The binder covers a largely helical face of a bacterial helix-turn-helix domain protein, together with the neighbouring loops and the edge of a strand. This surface combines exposed aliphatic side chains and accessible backbone with a scattering of acidic residues and arginines.

Target sequence: MAGIRAARLDRSPRLQRVLELLSDGRWYSTLDIVIGAGVCAVNSCIAELRANGIPVVCRRVGRERFEYRIGSSDGRA

Starting antibody Fv: VH: QVQLQESGPGLVKPSETLSLTCTVSGFSVKDNVLHWVRQAPGKGLEWLGVIAYNLNTLYNTPFTSRLTISVDTSKNQFSLKLSSVTAADTAVYYCARQHHMALDHWGQGTLVTVSS VL: EIVLTQSPDFQSVTPKEKVTITCRASQSVSEKFHWYQQKPDQSPKLLIKHASVLQSGIPSRFSGSGSGTDFTLTINSLEAEDAATYYCQQSDDYSRTFGQGTKLEIK

Modelled complex:
């Protein structure tokens, strides 16, 4: 894991809870993740999941309101 | 098998603290998101609050000054304390588990009467 | 606060008929919306999650539809055991809100 200090997914219960919540492929807001996965630092959790290879995508749904889901790893450009 | 069971006194005096415990089985309180909901006799459902795995709580706005939700992981229980109760707090109190944002399992409910 | 308004408040229904209950949210909740059934003297039971996803163990005569502000619960062929009060619920903001309930009784 060069360049990013991130917890390993297989050793992090908090990252596993966020992944489990997102596993149905639906959009979840920051607050949905705070409540539904029991985490405080959603931005950090998302960054760490991405560092572990999980294709989490983000969309803006309002003023300072963002949602997250697991997208495809379709990075073909 | 997932089960939730509320327990506590059925009668509470006005101005005192209502205290309830939810005992769960088939899952761990430390790994789950847990809610309290109440229903006054003949009325609809009213959400009180939620406690998440890392002990974060959110309370419904009218209750923020009176409500405390807490967890005892060693007993696999979570609790509700509602201070300064009045007759308006008479209700059936339910504990419930959240899974994928919906309340998928509920306790049987316990009636608490606040008698003036 | 997001207010959910159900319609009708009460309906007397005949077995085997189709029943439709509506719920309108005061602002968009997208698909973060759920339906519960509560029979007399029982706790609520989850029927439909995310507007349209049937909960495991719930009969297929129940279905849900809608997104945003307008949501519908449908019972395609009413059974006598479906006499209950039905509640909608939103989970889009931190303050979970329930509708006022729709009571179904058998004629």
């Amino acid at each position: 894991m060069a360049g990013i200090r991130a917890a390993r997914l297989d050793r992090s219960p908090r990252l596993q809870r966020v992944l489990e919540l997102l596993s149905d492929g639906r959009w979840y807001s920051t607050l949905d993740i705070v409540i539904g996965a029991g985490v405080c630092a959603v931005n950090s959790c998302i960054a760490e999941l991405r560092a572990n290879g999980i294709p989490v995508v983000c969309r803006r749904v309002g003023r300072e309101r963002f949602e997250y889901r697991i997208g495809s790893s379709d990075g073909r450009a | 098998q997932v089960q939730l069971q509320e327990s506590g006194p059925g009668l509470v005096k006005p101005s005192e603290t209502l205290s309830l415990t939810c005992t769960v089985s088939g899952f761990s309180v430390k790994d789950n998101v847990l809610h309290w909901v109440r229903q006054a006799p003949g009325k609809g459902l009213e959400w009180l609050g939620v406690i998440a795995y890392n002990l974060n709580t959110l309370y419904n706005t009218p209750f923020t000054s009176r409500l405390t939700i807490s967890v005892d992981t060693s007993k696999n229980q979570f609790s509700l304390k509602l201070s300064s109760v009045t007759a308006a707090d008479t209700a059936v109190y339910y504990c419930a588990r959240q899974h994928h944002m919906a309340l998928d399992h509920w306790g049987q409910g316990t009636l608490v009467t606040v008698s003036s | 606060e997001i207010v959910l308004t159900q319609s009708p408040d009460f309906q007397s229904v005949t077995p085997k008929e189709k029943v439709t209950i509506t719920c309108r949210a005061s602002q968009s909740v997208s698909e973060k919306f759920h339906w519960y059934q509560q029979k007399p003297d029982q706790s609520p039971k989850l029927l439909i999650k995310h507007a349209s996803v049937l909960q495991s163990g719930i009969p297929s005569r129940f279905s849900g539809s809608g997104s945003g502000t307008d949501f519908t619960l449908t019972i395609n062929s009413l059974e006598a055991e479906d006499a209950a009060t039905y509640y909608c619920q939103q989970s889009d903001d931190y303050s979970r809100t329930f509708g006022q309930g729709t009571k179904l009784e058998i004629k």

Binder residues are marked HC for the heavy chain or LC for the light chain, and unmarked residues belong to the target. Numbering runs sequentially along each chain. All structures and binding effects here are model predictions, so experiments might show something different.

At the start, HC Val33, HC Val50 and HC Leu58 gather around target Ile35. From CDR-H3, HC His100 lies against Leu21 and Asp24, and HC Met101 against Tyr28 and Asp32. The light chain supplies salt bridges, including those from LC Lys32 to Asp32 and Glu67.

## Design 1: HC Val50Thr

HC Val50Thr is expected to hurt binding. In the parent, this CDR-H2 valine rests against target Ile35, whereas the threonine variant cannot be placed reliably on the target. Threonine has nearly the same shape but trades a methyl for a hydroxyl, which probably suits this hydrophobic neighbour poorly.

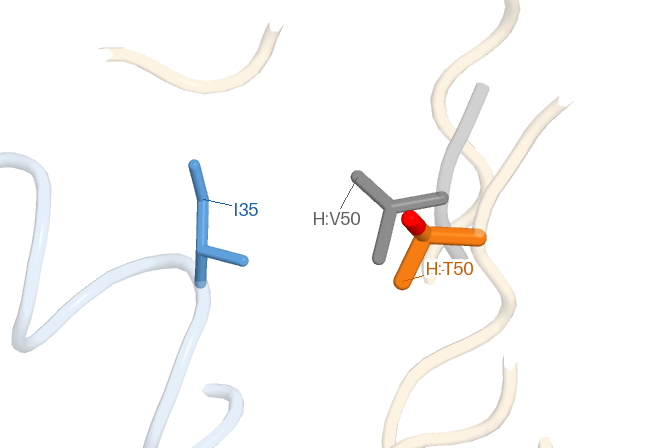
HC Val50Thr beside Ile35, with the old side chain in gray, the new one in orange and the target in blue. The close-ups each come from a single predicted structure, whose polar contacts are dashed; the text follows the consensus of the predictions, so the two can differ.

## Design 2: HC Asn56Gly

With HC Asn56Gly, computed binding goes down. The CDR-H2 asparagine only grazes target Val34, Val39 and Cys40, and the variant has no dependable pose. Such slight contacts hardly explain the loss, although glycine may make the loop too flexible.

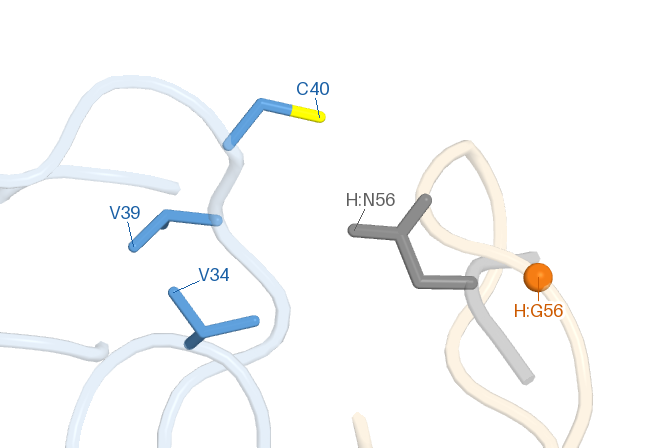
HC Asn56Gly near target Val34, Val39 and Cys40.

## Design 3: HC Val50Leu

The HC Val50Leu design is expected to be a weaker binder. Leucine keeps the hydrophobic character that valine presents to Ile35, yet the binding geometry becomes uncertain. Taken with the threonine result, this suggests that both size and polarity matter here. The starting design remains the parent.

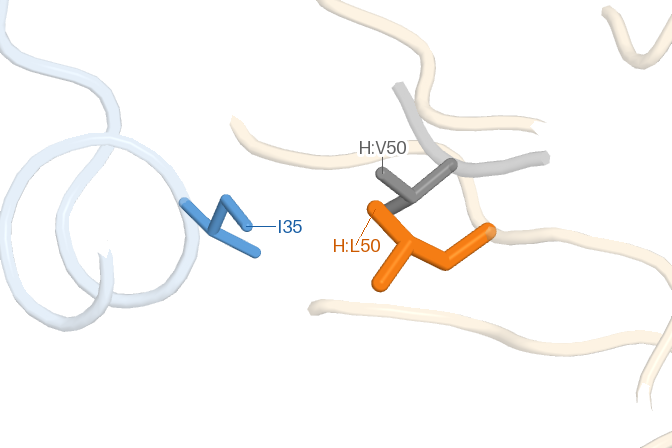
HC Val50Leu next to target Ile35.

## Design 4: HC Val33Thr

HC Val33Thr is expected to help. The CDR-H1 valine sits against Ile35 and Gly36; threonine keeps the packing with Ile35 and adds a hydrogen bond to its backbone. Elsewhere, HC His100 gains a hydrogen bond to the backbone of Leu21. The hydroxyl probably pays off because it finds a partner without adding bulk. This design becomes the parent.

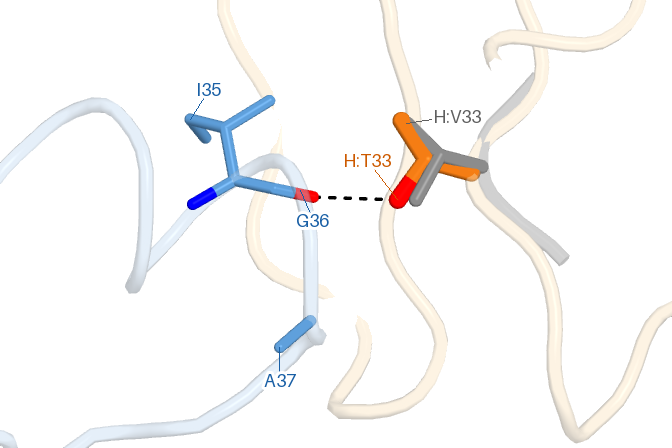
HC Val33Thr with target Ile35, Gly36 and Ala37.

## Design 5: HC His100Phe

Computed binding goes down sharply with HC His100Phe. In the parent, this CDR-H3 histidine hydrogen bonds to Glu20, Asp24, Tyr28 and the backbone of Leu21, while nestling against Glu20, Leu21 and Asp24. The variant yields no trustworthy complex. Phenylalanine retains a flat ring but lacks the nitrogens, so the likely cost is the polar network.

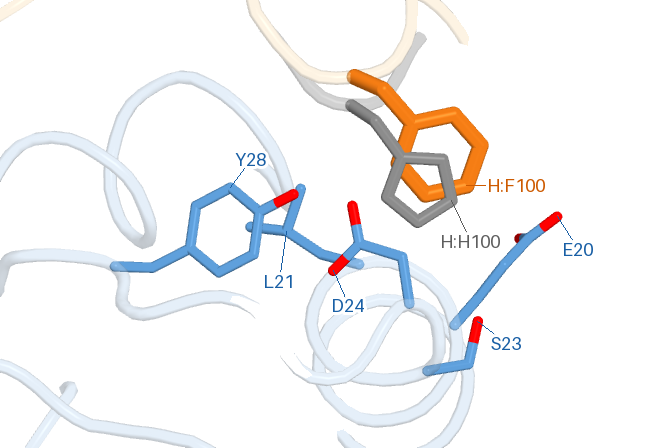
HC His100Phe among target Glu20, Leu21, Ser23, Asp24 and Tyr28.

## Design 6: LC Lys32Arg

LC Lys32Arg is expected to give a weaker binder. Arginine preserves the CDR-L1 lysine's salt bridges to Asp32 and Glu67 and also packs against Asp32, while LC Asp93 picks up contact with Leu31 and a salt bridge to Arg65. These gains do not explain the decline. The broader cationic group lies close to target Arg65 and may be harder to accommodate there, though lysine also approaches that residue in the starting design.

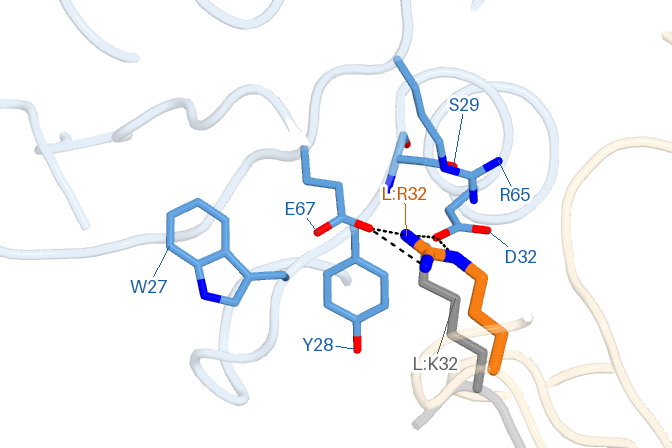
LC Lys32Arg with target residues including Asp32, Arg65 and Glu67.

## Design 7: HC Thr33Met

HC Thr33Met is expected to hurt badly. Methionine lacks the hydroxyl with which threonine can bond to the Ile35 backbone, and its longer side chain may crowd the end of the target helix. No reliable pose emerges to confirm either explanation.

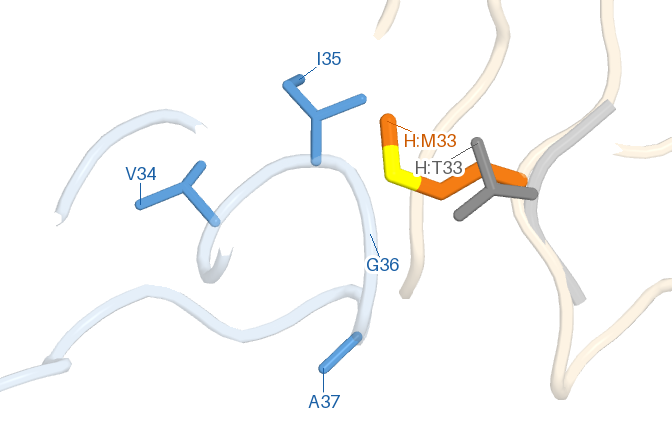
HC Thr33Met laid onto the parent's pose, beside target Val34, Ile35, Gly36 and Ala37.

## Design 8: LC Lys32Asn

With LC Lys32Asn, the design is expected to be a much weaker binder. Its placement on the target is unresolved, but a short, neutral amide cannot reproduce lysine's salt bridges to Asp32 and Glu67. Losing both charge and reach is the plausible cause.

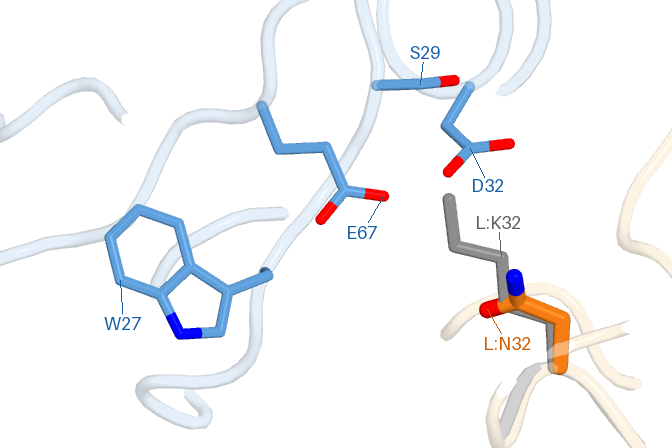
LC Lys32Asn overlaid on the parent's pose, with target Trp27, Ser29, Asp32 and Glu67.

## Design 9: HC Asp31Tyr

HC Asp31Tyr sends computed binding down steeply. The CDR-H1 aspartate makes only glancing contact with target Arg17, and the tyrosine variant has no convincing bound arrangement. That contact is too slight to explain so large an effect. A longer-range attraction to the arginine may be lost, or the ring may be hard to fit.

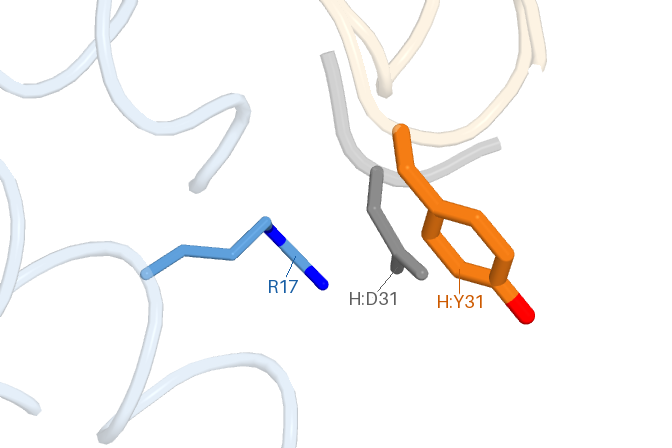
HC Asp31Tyr near target Arg17.

## Design 10: LC Lys32Asp

LC Lys32Asp is expected to hurt severely. It reverses the charge at a position that pairs with target Asp32 and Glu67 in the parent. The variant's pose is uncertain, but a carboxylate facing those acids would presumably turn attraction into repulsion.

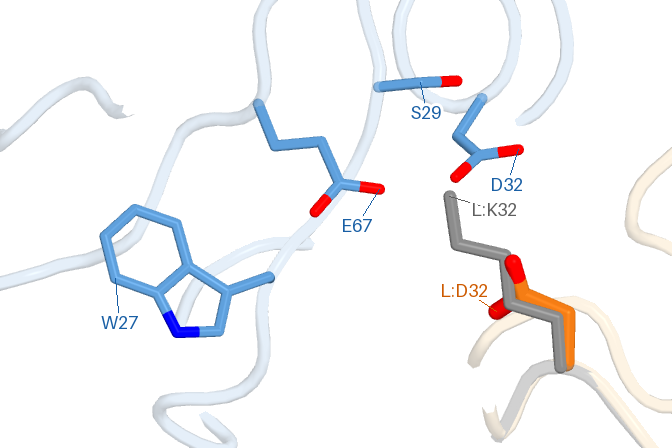
LC Lys32Asp placed on the parent's pose, with target Trp27, Ser29, Asp32 and Glu67.

## Design 11: HC Thr33His

The HC Thr33His design is expected to be a far weaker binder. Threonine both touches Ile35 and bonds to its backbone, while histidine leaves the complex poorly defined. Since histidine can also form hydrogen bonds, polarity alone seems insufficient. As with methionine, the side chain is probably too large for this close approach.

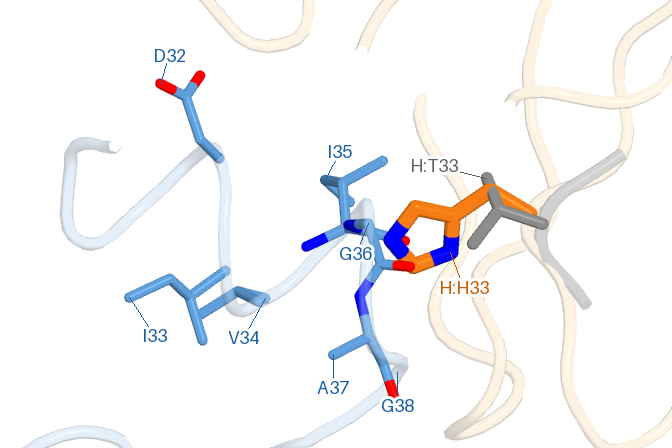
HC Thr33His superimposed on the parent's pose, along target Asp32 through Gly38.

## Design 12: LC Lys32Tyr

Computed binding goes down a long way with LC Lys32Tyr. Tyrosine offers length and a hydroxyl, but no positive charge to pair with Asp32 and Glu67. The variant cannot be positioned with confidence, and the outcome suggests that reach alone does not replace those salt bridges.

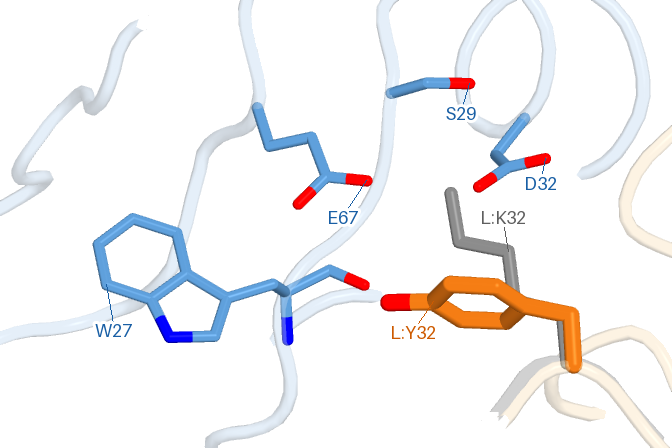
LC Lys32Tyr laid onto the parent's pose, near target Trp27, Ser29, Asp32 and Glu67.

## Design 13: LC Lys32Gln

LC Lys32Gln is expected to make a much weaker binder. Glutamine is flexible and polar, a closer match to lysine in shape, yet it too gives no dependable pose. The missing charge opposite Asp32 and Glu67 is again the likeliest reason. The parent still carries only HC Val33Thr.

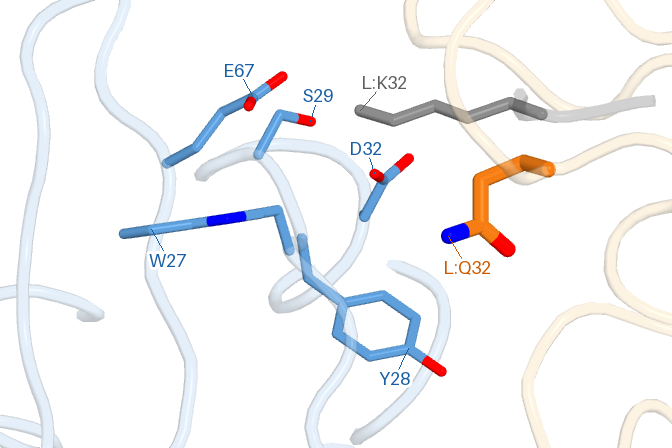
LC Lys32Gln with target Trp27, Tyr28, Ser29, Asp32 and Glu67.

## Design 14: HC Met101Leu

With HC Met101Leu, computed binding goes up. Both side chains lie against target Tyr28 and Asp32, so the contacts do not reveal the reason. Leucine is branched and less flexible, and may fill this CDR-H3 site at a lower cost in conformational freedom. The substitution joins HC Val33Thr in the parent.

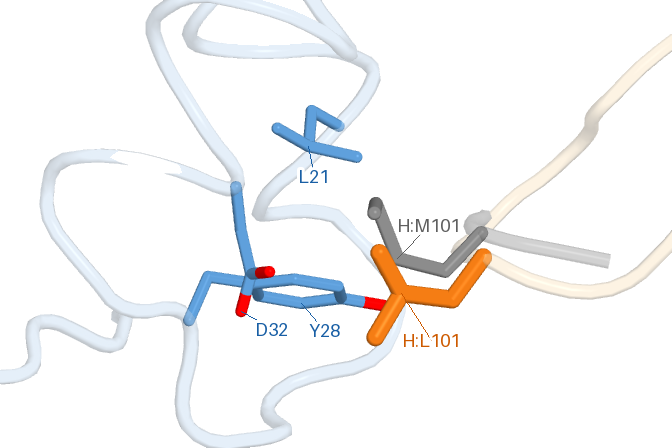
HC Met101Leu beside target Leu21, Tyr28 and Asp32.

## Design 15: HC Tyr53Ala

The HC Tyr53Ala design is expected to be a much stronger binder. In the current parent, the CDR-H2 tyrosine only brushes Arg17 and Gly38, whereas alanine sits against Arg17. That a methyl makes the fuller contact suggests that the ring holds the loop away from the target. This substitution is carried forward with the other two.

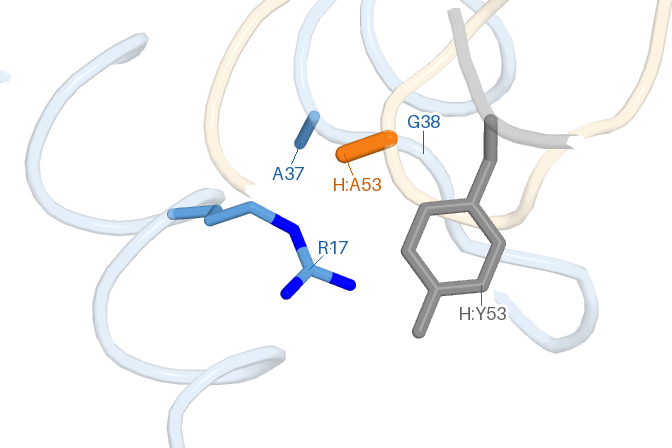
HC Tyr53Ala with target Arg17, Ala37 and Gly38.

## Design 16: HC Val50Trp

HC Val50Trp is expected to hurt greatly. Valine still meets Ile35 in the parent, and tryptophan produces no credible pose. The indole probably overfills a site where even leucine is unfavorable, so valine stays.

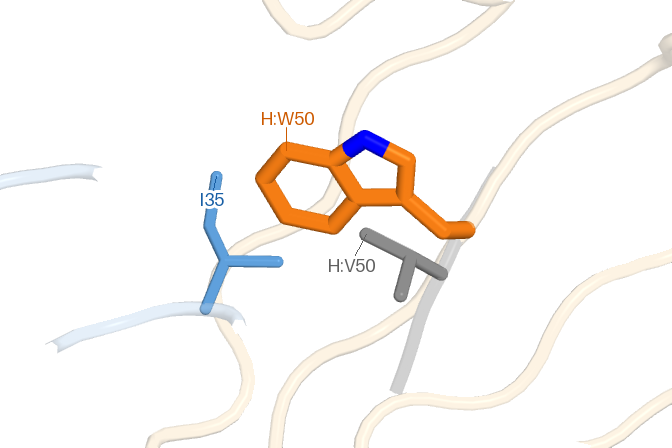
HC Val50Trp next to target Ile35.

## Design 17: LC Lys32Ser

Computed binding goes down with LC Lys32Ser. Lysine bridges to Asp32 and Glu67 despite lying near Arg65, while serine makes no persistent target contact. LC His50 gains packing against Tyr28, apparently too little to compensate. The loss is milder than with the other neutral replacements, but the parent differs, so serine itself need not be better tolerated. Lysine is retained.

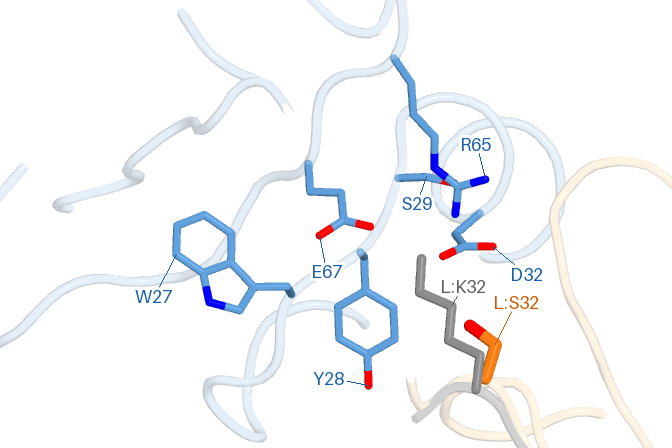
LC Lys32Ser with target residues including Tyr28, Asp32, Arg65 and Glu67.

## The best design and what the target favors

Design 15 is the best overall, combining HC Val33Thr, HC Met101Leu and HC Tyr53Ala. It is expected to be a much stronger binder than the start, and its interface is predicted with confidence.

Its sequence: VH: QVQLQESGPGLVKPSETLSLTCTVSGFSVKDNTLHWVRQAPGKGLEWLGVIAANLNTLYNTPFTSRLTISVDTSKNQFSLKLSSVTAADTAVYYCARQHHLALDHWGQGTLVTVSS VL: EIVLTQSPDFQSVTPKEKVTITCRASQSVSEKFHWYQQKPDQSPKLLIKHASVLQSGIPSRFSGSGSGTDFTLTINSLEAEDAATYYCQQSDDYSRTFGQGTKLEIK

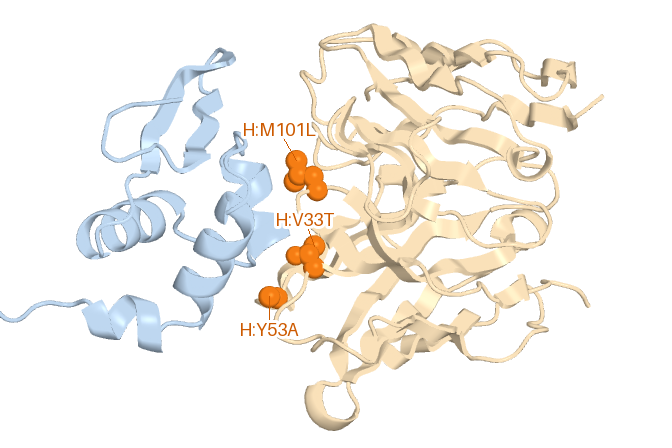
The whole final complex, with the target in pale blue, the binder in pale orange and the side chains that differ from the start as orange spheres.

The predictions favor a close fit around target Ile35, which is surrounded by HC Thr33, HC Val50, HC Ala52 and HC Leu58. HC position 33 does best with a small hydrogen-bonding side chain, and its threonine reaches the backbone of both Ile35 and Gly36 in this design. HC position 50 prefers compact, nonpolar valine, and HC position 53 prefers alanine to tyrosine against Arg17. Bulky side chains are disfavored at all three.

In CDR-H3, the predictions favor a polar ring at HC position 100, where histidine bonds to the backbone of Glu20 and Leu21, and leucine at HC position 101 against Tyr28 and Asp32. At LC position 32 they favor lysine, paired with Asp32 and Glu67, over every alternative tried, including arginine. HC Asn54, HC His99, LC His50, LC Asp92 and LC Tyr94 complete the interface, but their preferences are untested.

For predicted binding, the changes to avoid are crowding Ile35, removing the hydrogen-bonding ability of HC His100, and neutralizing or reversing the charge of LC Lys32. HC Asp31 and HC Asn56 also deserve caution, since the one substitution tried at each lowers computed binding despite their faint contact with the target.